User: The target is the bacterial plasmid stabilization protein ParE.

Target sequence: MAYSIEYTDSAIEDIAYFTKYERGLIVTAIETQLTHEPLREVRNRKPMEPNALARWEVRVGKYRIFYDVEVSDRVVLVKAVGWKEHHRLYIRGKEYIL

Starting nanobody, numbered sequentially along the chain: QVQLVESGGGLVQAGGSLRLSCVVSGSSFSMYEFGWYRQAPGKQRELVAAINVLGSTTYVDSVKGRFTISKDNAKKTVYLQMNSLKPEDTADYFCNLEYWYTDEPPVWGQGTQVTVSS

Predicted structure:
């Protein structure tokens, strides 16, 4: 059963930092990877240790998407979007320490 | 295939109010930018109000202070609250969406008629 994908205002602001081309890559990947089995742990999608961003992470190339899942409503809530560069996480151009 | 369905139009006396609704089918509602447009007989379609992905709004001068665009992500619905209606607001009203993350062409609804009697 498919999940609906929702975005917090903060996540939308994170995505706005990217070019329109990059936003297309990111949004398409979110829809492709999180619509059906957002809680299935695989190589590029895993639960996170407690932190301020989210409970789950999916990796798409350099991009990192942080999300929570509300199973009862079947909603994936995207809470932050950033990228990895030289082993560091950046959100809106600033390094973020998990 | 995203679809838009408008409703809430009708006949109303000048000074009255109407609330238009635009129900959006499909996923990714929060990643669209929405607008309400109107077209009176013999005139070109004109933008009335718009709302972006972060909820920021813009209005044509003739409706500022009278019309309010809003959205409800949970209901996948865009609204146009129209207050203090004037006969010159008489038109077919259309909602559209534009993709924030791709260059696909805008999607349009079929429209809802608003008629304001004097």
């Amino acid at each position: 059963m498919a999940y609906s994908i929702e975005y917090t205002d903060s996540a939308i602001e994170d995505i706005a930092y990217f070019t329109k081309y990059e936003r297309g890559l990111i949004v398409t990947a979110i829809e492709t990877q999180l619509t059906h089995e957002p809680l299935r742990e695989v190589r590029n999608r895993k639960p996170m240790e407690p932190n301020a961003l989210a409970r789950w992470e999916v990796r798409v190339g350099k991009y990192r998407i942080f999300y929570d899942v509300e199973v009862s409503d079947r909603v994936v809530l995207v809470k932050a979007v950033g990228w990895k560069e030289h082993h560091r996480l950046y959100i809106r151009g600033k390094e973020y320490i998990l | 295939q995203v679809q838009l369905v408008e409703s809430g139009g009708g006949l109303v006396q000048a000074g009255g109010s109407l609330r238009l609704s635009c129900v959006v089918s499909g996923s990714s509602f929060s990643m669209y930018e929405f607008g309400w447009y109107r077209q009176a007989p013999g005139k070109q379609r004109e933008l009335v109000a718009a709302i972006n992905v972060l909820g920021s709004t813009t209005y044509v001068d003739s409706v500022k202070g009278r019309f309010t665009i809003s959205k409800d992500n949970a209901k996948k619905t865009v609204y146009l609250q129209m207050n203090s209606l004037k006969p010159e607001d008489t038109a077919d009203y259309f909602c559209n969406l534009e993709y924030w993350y791709t260059d696909e062409p805008p999607v349009w609804g079929q429209g809802t008629q608003v008629t304001v009697s004097s």

Expert: Every structure and outcome here is computed rather than measured, with the effect of each replacement inferred from a prediction of the interface.

User: The first trial is M31L, in CDR1. What happens?

Expert: M31L comes out ahead in the prediction and becomes the template, the design on which further replacements are made. Met31 lies against the target's Tyr7 and Ile15, whereas Leu31 keeps Tyr7 and trades Ile15 for Ile12 and Val27. The branched side chain probably fits this hydrophobic patch better. Elsewhere, binder Asp103 settles against target Lys20, and binder Tyr101 eases away from target Gly24.

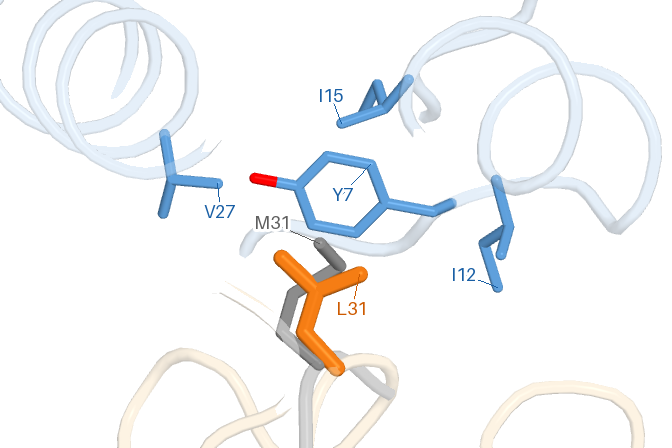
M31L, with the old side chain in gray, the new one in orange, and target residues Tyr7, Ile12, Ile15 and Val27 in blue. These views use one predicted model apiece and draw its polar contacts as dashes; the text goes by what most predictions agree on, which may be fewer bonds.

User: What does Y101F do in CDR3?

Expert: It underperforms in silico, so Tyr101 stays. Both rings rest against the target's Arg23 and Val27, and both residues form a backbone hydrogen bond with Gly24. Binder Leu31 loses touch with target Ile12, but the contacts do not reveal why the tyrosine hydroxyl should matter.

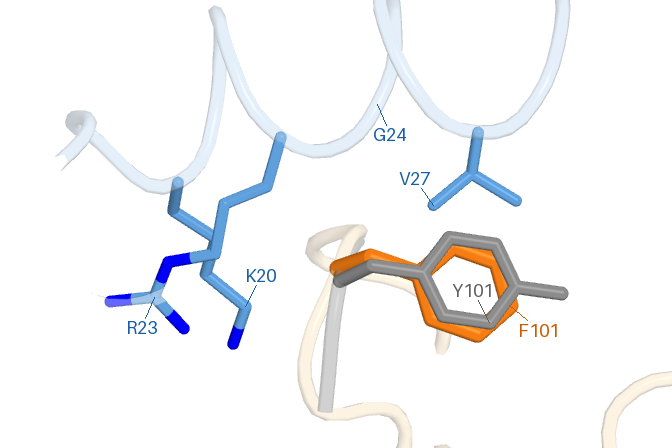
Y101F beside target residues Lys20, Arg23, Gly24 and Val27.

User: And S28N, in CDR1?

Expert: The modelled interface improves, and Asn28 joins Leu31 in the template. Like serine, asparagine hydrogen-bonds to the target's Glu31, and its longer amide side chain may meet the carboxylate at a better angle. A backbone hydrogen bond also appears between binder Tyr99 and target Lys20, which could contribute.

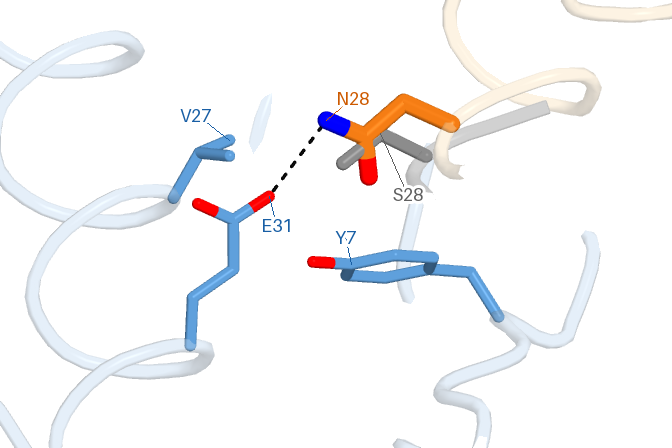
S28N with the target's Tyr7, Val27 and Glu31.

User: How does N28Y fare at the same position?

Expert: It comes out behind in the prediction, and the template keeps Asn28. Tyrosine preserves the hydrogen bond to target Glu31 and adds packing against Val27 and Glu31, while binder Leu31 loses target Ile12. Extra contact is no benefit here, which suggests that a compact polar group suits the site better than a bulky ring.

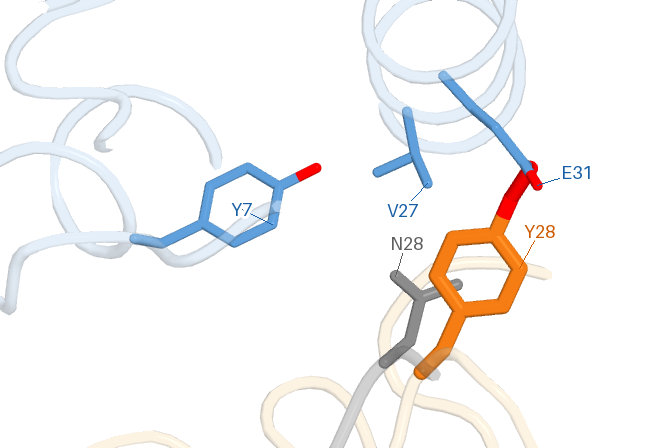
N28Y with the target's Tyr7, Val27 and Glu31.

User: What about L54M, in CDR2?

Expert: The prediction is essentially unchanged, so Leu54 remains. Leucine lies along Asp9, Ile12 and Glu13 of a target helix, and methionine keeps Ile12 and Glu13, apparently enough. The contact between binder Leu31 and target Ile12 disappears here too, so its loss alone is a poor explanation for the earlier setbacks.

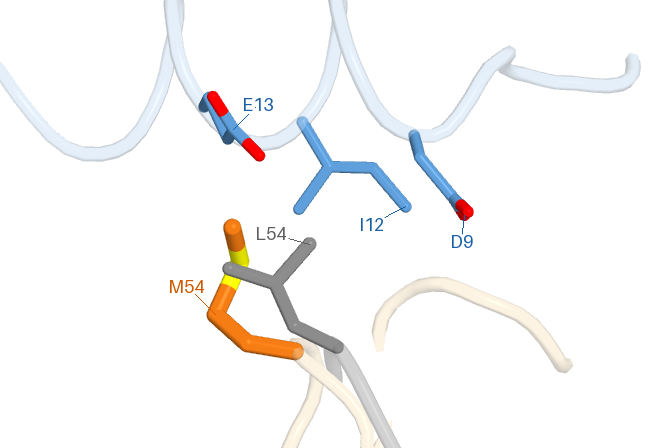
L54M next to target residues Asp9, Ile12 and Glu13.

User: What is the effect of V53A, next door?

Expert: The modelled interface deteriorates sharply, and Val53 is retained. Valine presses against the target's Ile12, which alanine only grazes. Binder Leu31 also loses that isoleucine, and binder Leu54 loses target Asp9. Valine's methyl groups probably fill out a hydrophobic cluster around Ile12 that alanine is too small to complete.

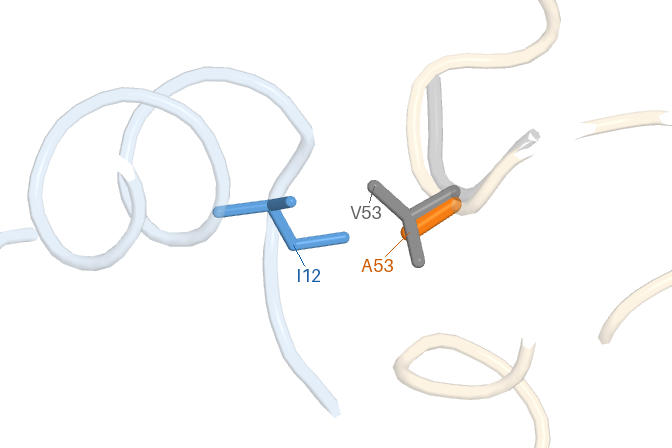
V53A and the target's Ile12.

User: Back in CDR3, how does Y101M do?

Expert: It falls far behind the template in the prediction. Methionine keeps tyrosine's contacts with target Arg23 and Val27 and the backbone bond to Gly24, so the contacts leave the drop unexplained. One possibility is that a flexible chain covers this surface less well than tyrosine does.

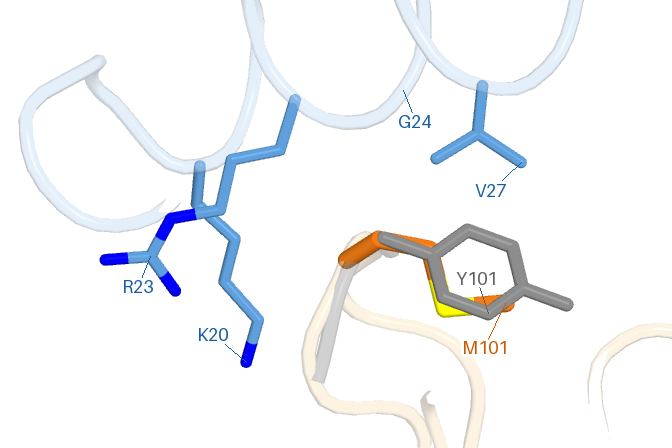
Y101M among target residues Lys20, Arg23, Gly24 and Val27.

User: And Y101H?

Expert: This replacement underperforms in silico and is not carried forward. Histidine holds on to target Val27 and the backbone bond with Gly24 but gives up Arg23, and binder Leu31 loses target Ile12. The smaller, more polar ring may be unable to span the surface that tyrosine covers.

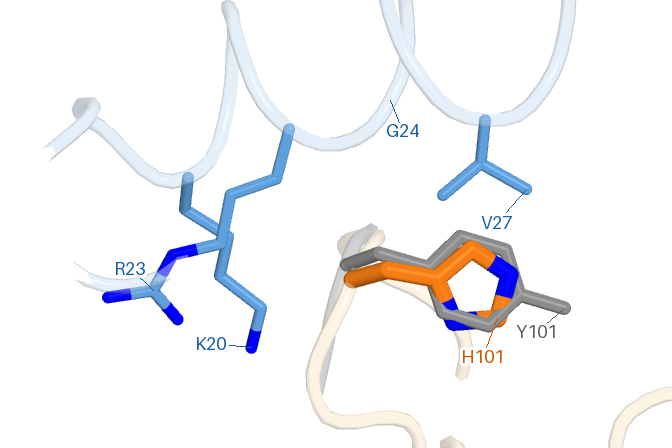
Y101H with the target's Lys20, Arg23, Gly24 and Val27.

User: What comes of D103E, also in CDR3?

Expert: It comes out about level in the prediction, leaving Asp103 in place. Aspartate both touches target Lys20 and forms a salt bridge with it, while the longer glutamate keeps only the packing. Binder Leu31 again loses target Ile12. The salt bridge seems to add little, as is common for charge pairs exposed to water.

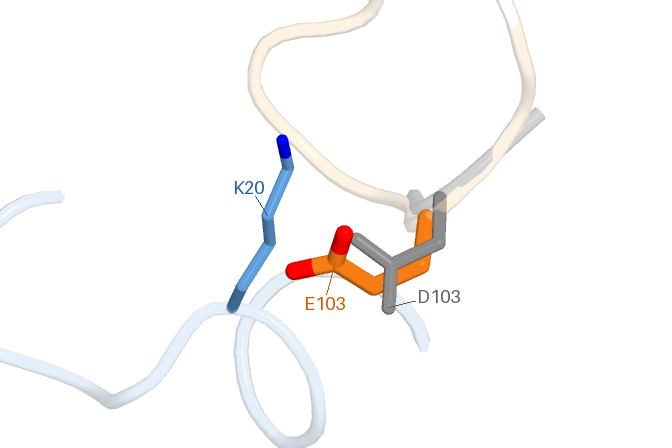
D103E beside the target's Lys20.

User: What does L54P do in CDR2?

Expert: The modelled interface deteriorates, so the template keeps Leu54. Where leucine meets the target's Asp9, Ile12 and Glu13, proline makes no lasting contact, and binder Leu31 loses Ile12 as well. Since methionine is tolerated, the position probably needs a side chain long enough to reach the helix. Proline may also distort the loop.

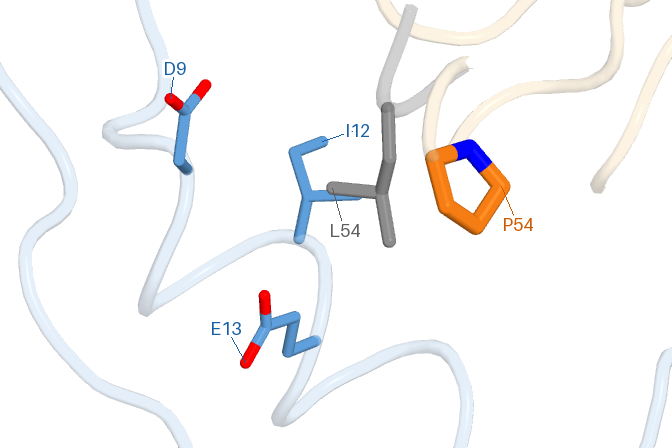
L54P with target residues Asp9, Ile12 and Glu13.

User: How does the trial of Y101I turn out?

Expert: It underperforms by a wide margin in silico and is set aside. Isoleucine still touches target Arg23 and Val27, but the backbone bond to Gly24 goes. So do the backbone bonds from binder Tyr99 to target Lys20 and from binder Trp100 to target Arg23.

CDR1 changes too: binder Ser27 and Asn28 gain hydrogen bonds to the backbone of target Ile5, the backbone of binder Phe29 bonds to target Glu6, and binder Leu31 loses target Ile12. This suggests a shift of the whole nanobody, with the new bonds failing to make up for a loosened CDR3.

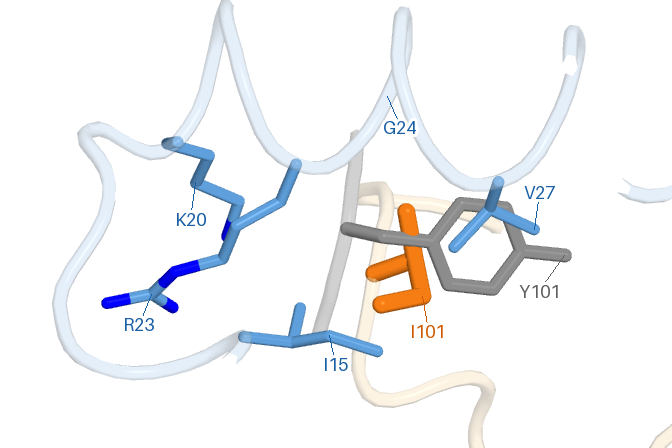
Y101I amid the target's Ile15, Lys20, Arg23, Gly24 and Val27.

User: What about S30Q, in CDR1?

Expert: S30Q outperforms the template in silico and is carried forward with Asn28 and Leu31. Serine only brushes the target's Tyr7 and Ile12. Glutamine lies against Tyr7 and hydrogen-bonds to its backbone, probably because the extra length brings an amide within reach of that strand. Binder Tyr101 also regains its packing against target Gly24.

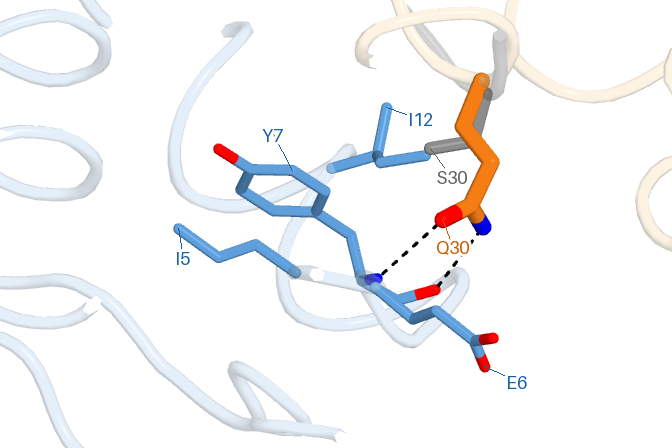
S30Q alongside target residues Ile5, Glu6, Tyr7 and Ile12.

User: How does Y101L compare with this template?

Expert: It comes out far behind in the prediction, and Tyr101 stays. Leucine keeps the target's Arg23 and Val27 but loses both the packing and the backbone bond at Gly24. Glycine leaves an open spot on a helix, which tyrosine may cover more closely than leucine can.

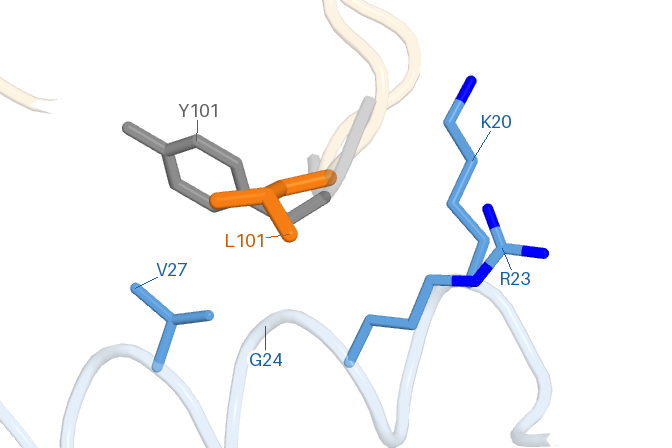
Y101L near the target's Lys20, Arg23, Gly24 and Val27.

User: And L31R, in CDR1?

Expert: The modelled interface deteriorates severely, so Leu31 is kept. Leucine sits among the target's Tyr7, Ile12 and Val27. With arginine, the prediction cannot place the nanobody reliably, so no new contacts can be described. The likely cause is the cost of putting a long, charged side chain into a hydrophobic patch.

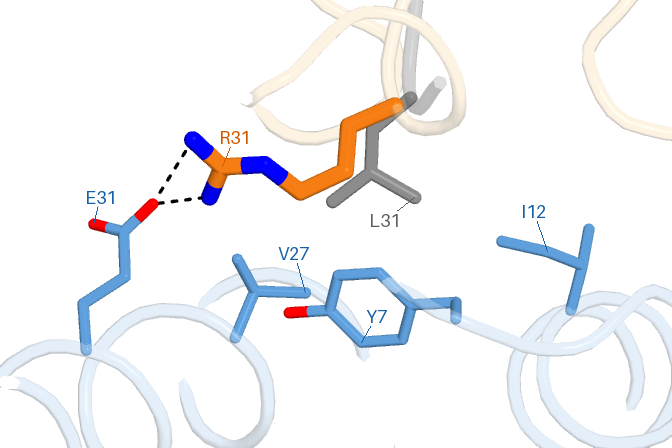
L31R with target residues Tyr7, Ile12, Val27 and Glu31.

User: What does D103E do now that the template carries Gln30?

Expert: Once more it makes no real difference in silico, and Asp103 remains. Glutamate again stays against target Lys20 without aspartate's salt bridge, supporting the inference that this bridge is dispensable.

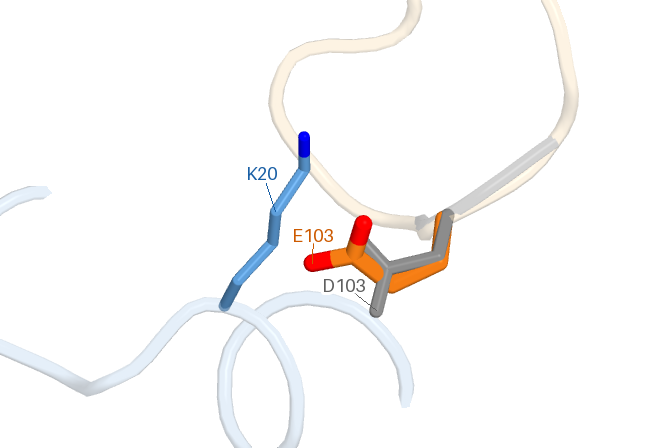
D103E and the target's Lys20.

User: What happens with Y101V?

Expert: It comes out behind in the prediction and is dropped. Valine retains target Arg23 and Val27 but loses the packing and hydrogen bond at Gly24, and binder Tyr99 and Thr102 lose their backbone bonds to target Lys20. The contacts do not explain why valine costs less than methionine, isoleucine or leucine.

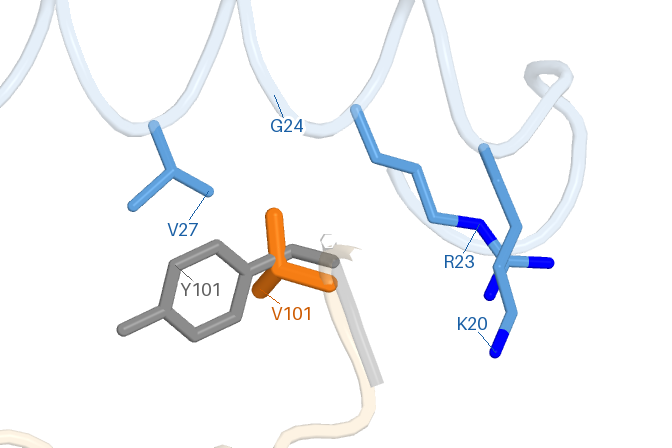
Y101V beside target residues Lys20, Arg23, Gly24 and Val27.

User: How about D103N?

Expert: The modelled interface holds about steady, and the template is unchanged. Neutral asparagine has no salt bridge and only skims target Lys20, while binder Tyr101 loses its packing against target Gly24. Even the negative charge at position 103 appears to matter little.

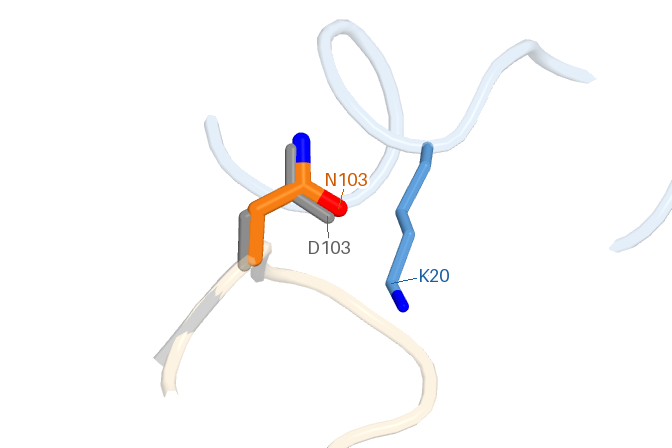
D103N next to the target's Lys20.

User: What does S27F do in CDR1?

Expert: It roughly ties with the template in the prediction, so Ser27 stays. Serine scarcely reaches the target's Ile5 and Glu31, whereas phenylalanine rests against both. This may be a peripheral site where added contact brings little.

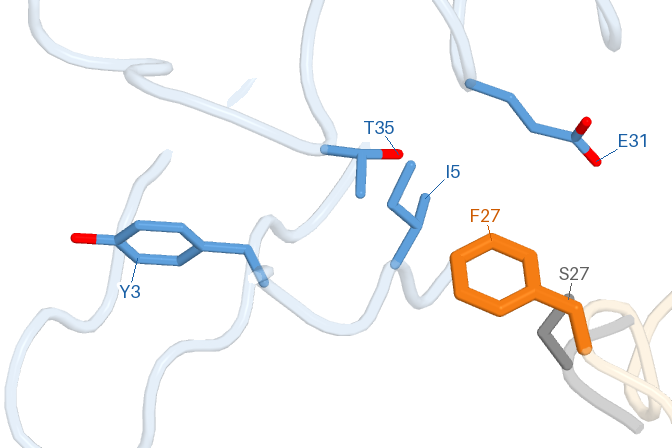
S27F with target residues Tyr3, Ile5, Glu31 and Thr35.

User: Which design is best overall?

Expert: The template carrying M31L, S28N and S30Q. It comes out far ahead of the starting nanobody in the prediction, and its interface is modelled with confidence.

Final sequence: QVQLVESGGGLVQAGGSLRLSCVVSGSNFQLYEFGWYRQAPGKQRELVAAINVLGSTTYVDSVKGRFTISKDNAKKTVYLQMNSLKPEDTADYFCNLEYWYTDEPPVWGQGTQVTVSS

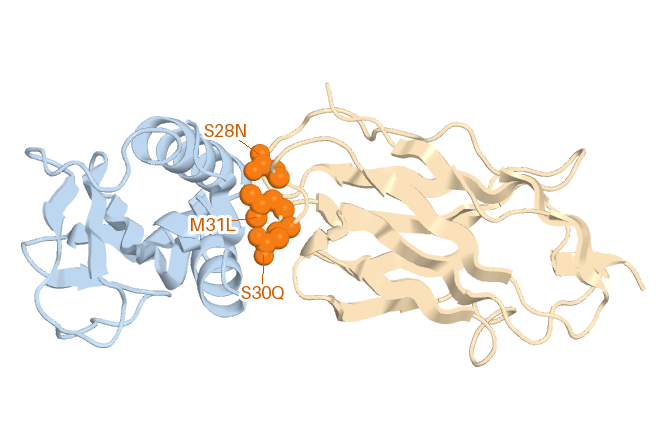
The whole final complex, with the target in pale blue, the binder in pale orange and the side chains that differ from the start as orange spheres.

User: What does this target want from a binder?

Expert: The predictions favor hydrophobic cover around the target's Ile12, supplied by the binder's Leu31, Val53 and Leu54, with methionine acceptable at 54. Beside that cluster they favor amides in CDR1: Asn28 to hydrogen-bond with target Glu31, and Gln30 to reach the backbone of target Tyr7.

In CDR3, they prefer tyrosine at 101, against the target's Arg23, Gly24 and Val27, to every alternative tried. Binder Trp100 spans the target's Ile12, Ile15, Ala16 and Arg23, and the backbones of binder Tyr99 and Thr102 bond to target Lys20, though no trial replaces those residues. The salt bridge from binder position 103 and added bulk at 27 make little predicted difference.

The predictions weigh most heavily against arginine at binder position 31, alanine at 53, and methionine, isoleucine or leucine at 101. They also disfavor tyrosine at 28, proline at 54, and phenylalanine, histidine or valine at 101.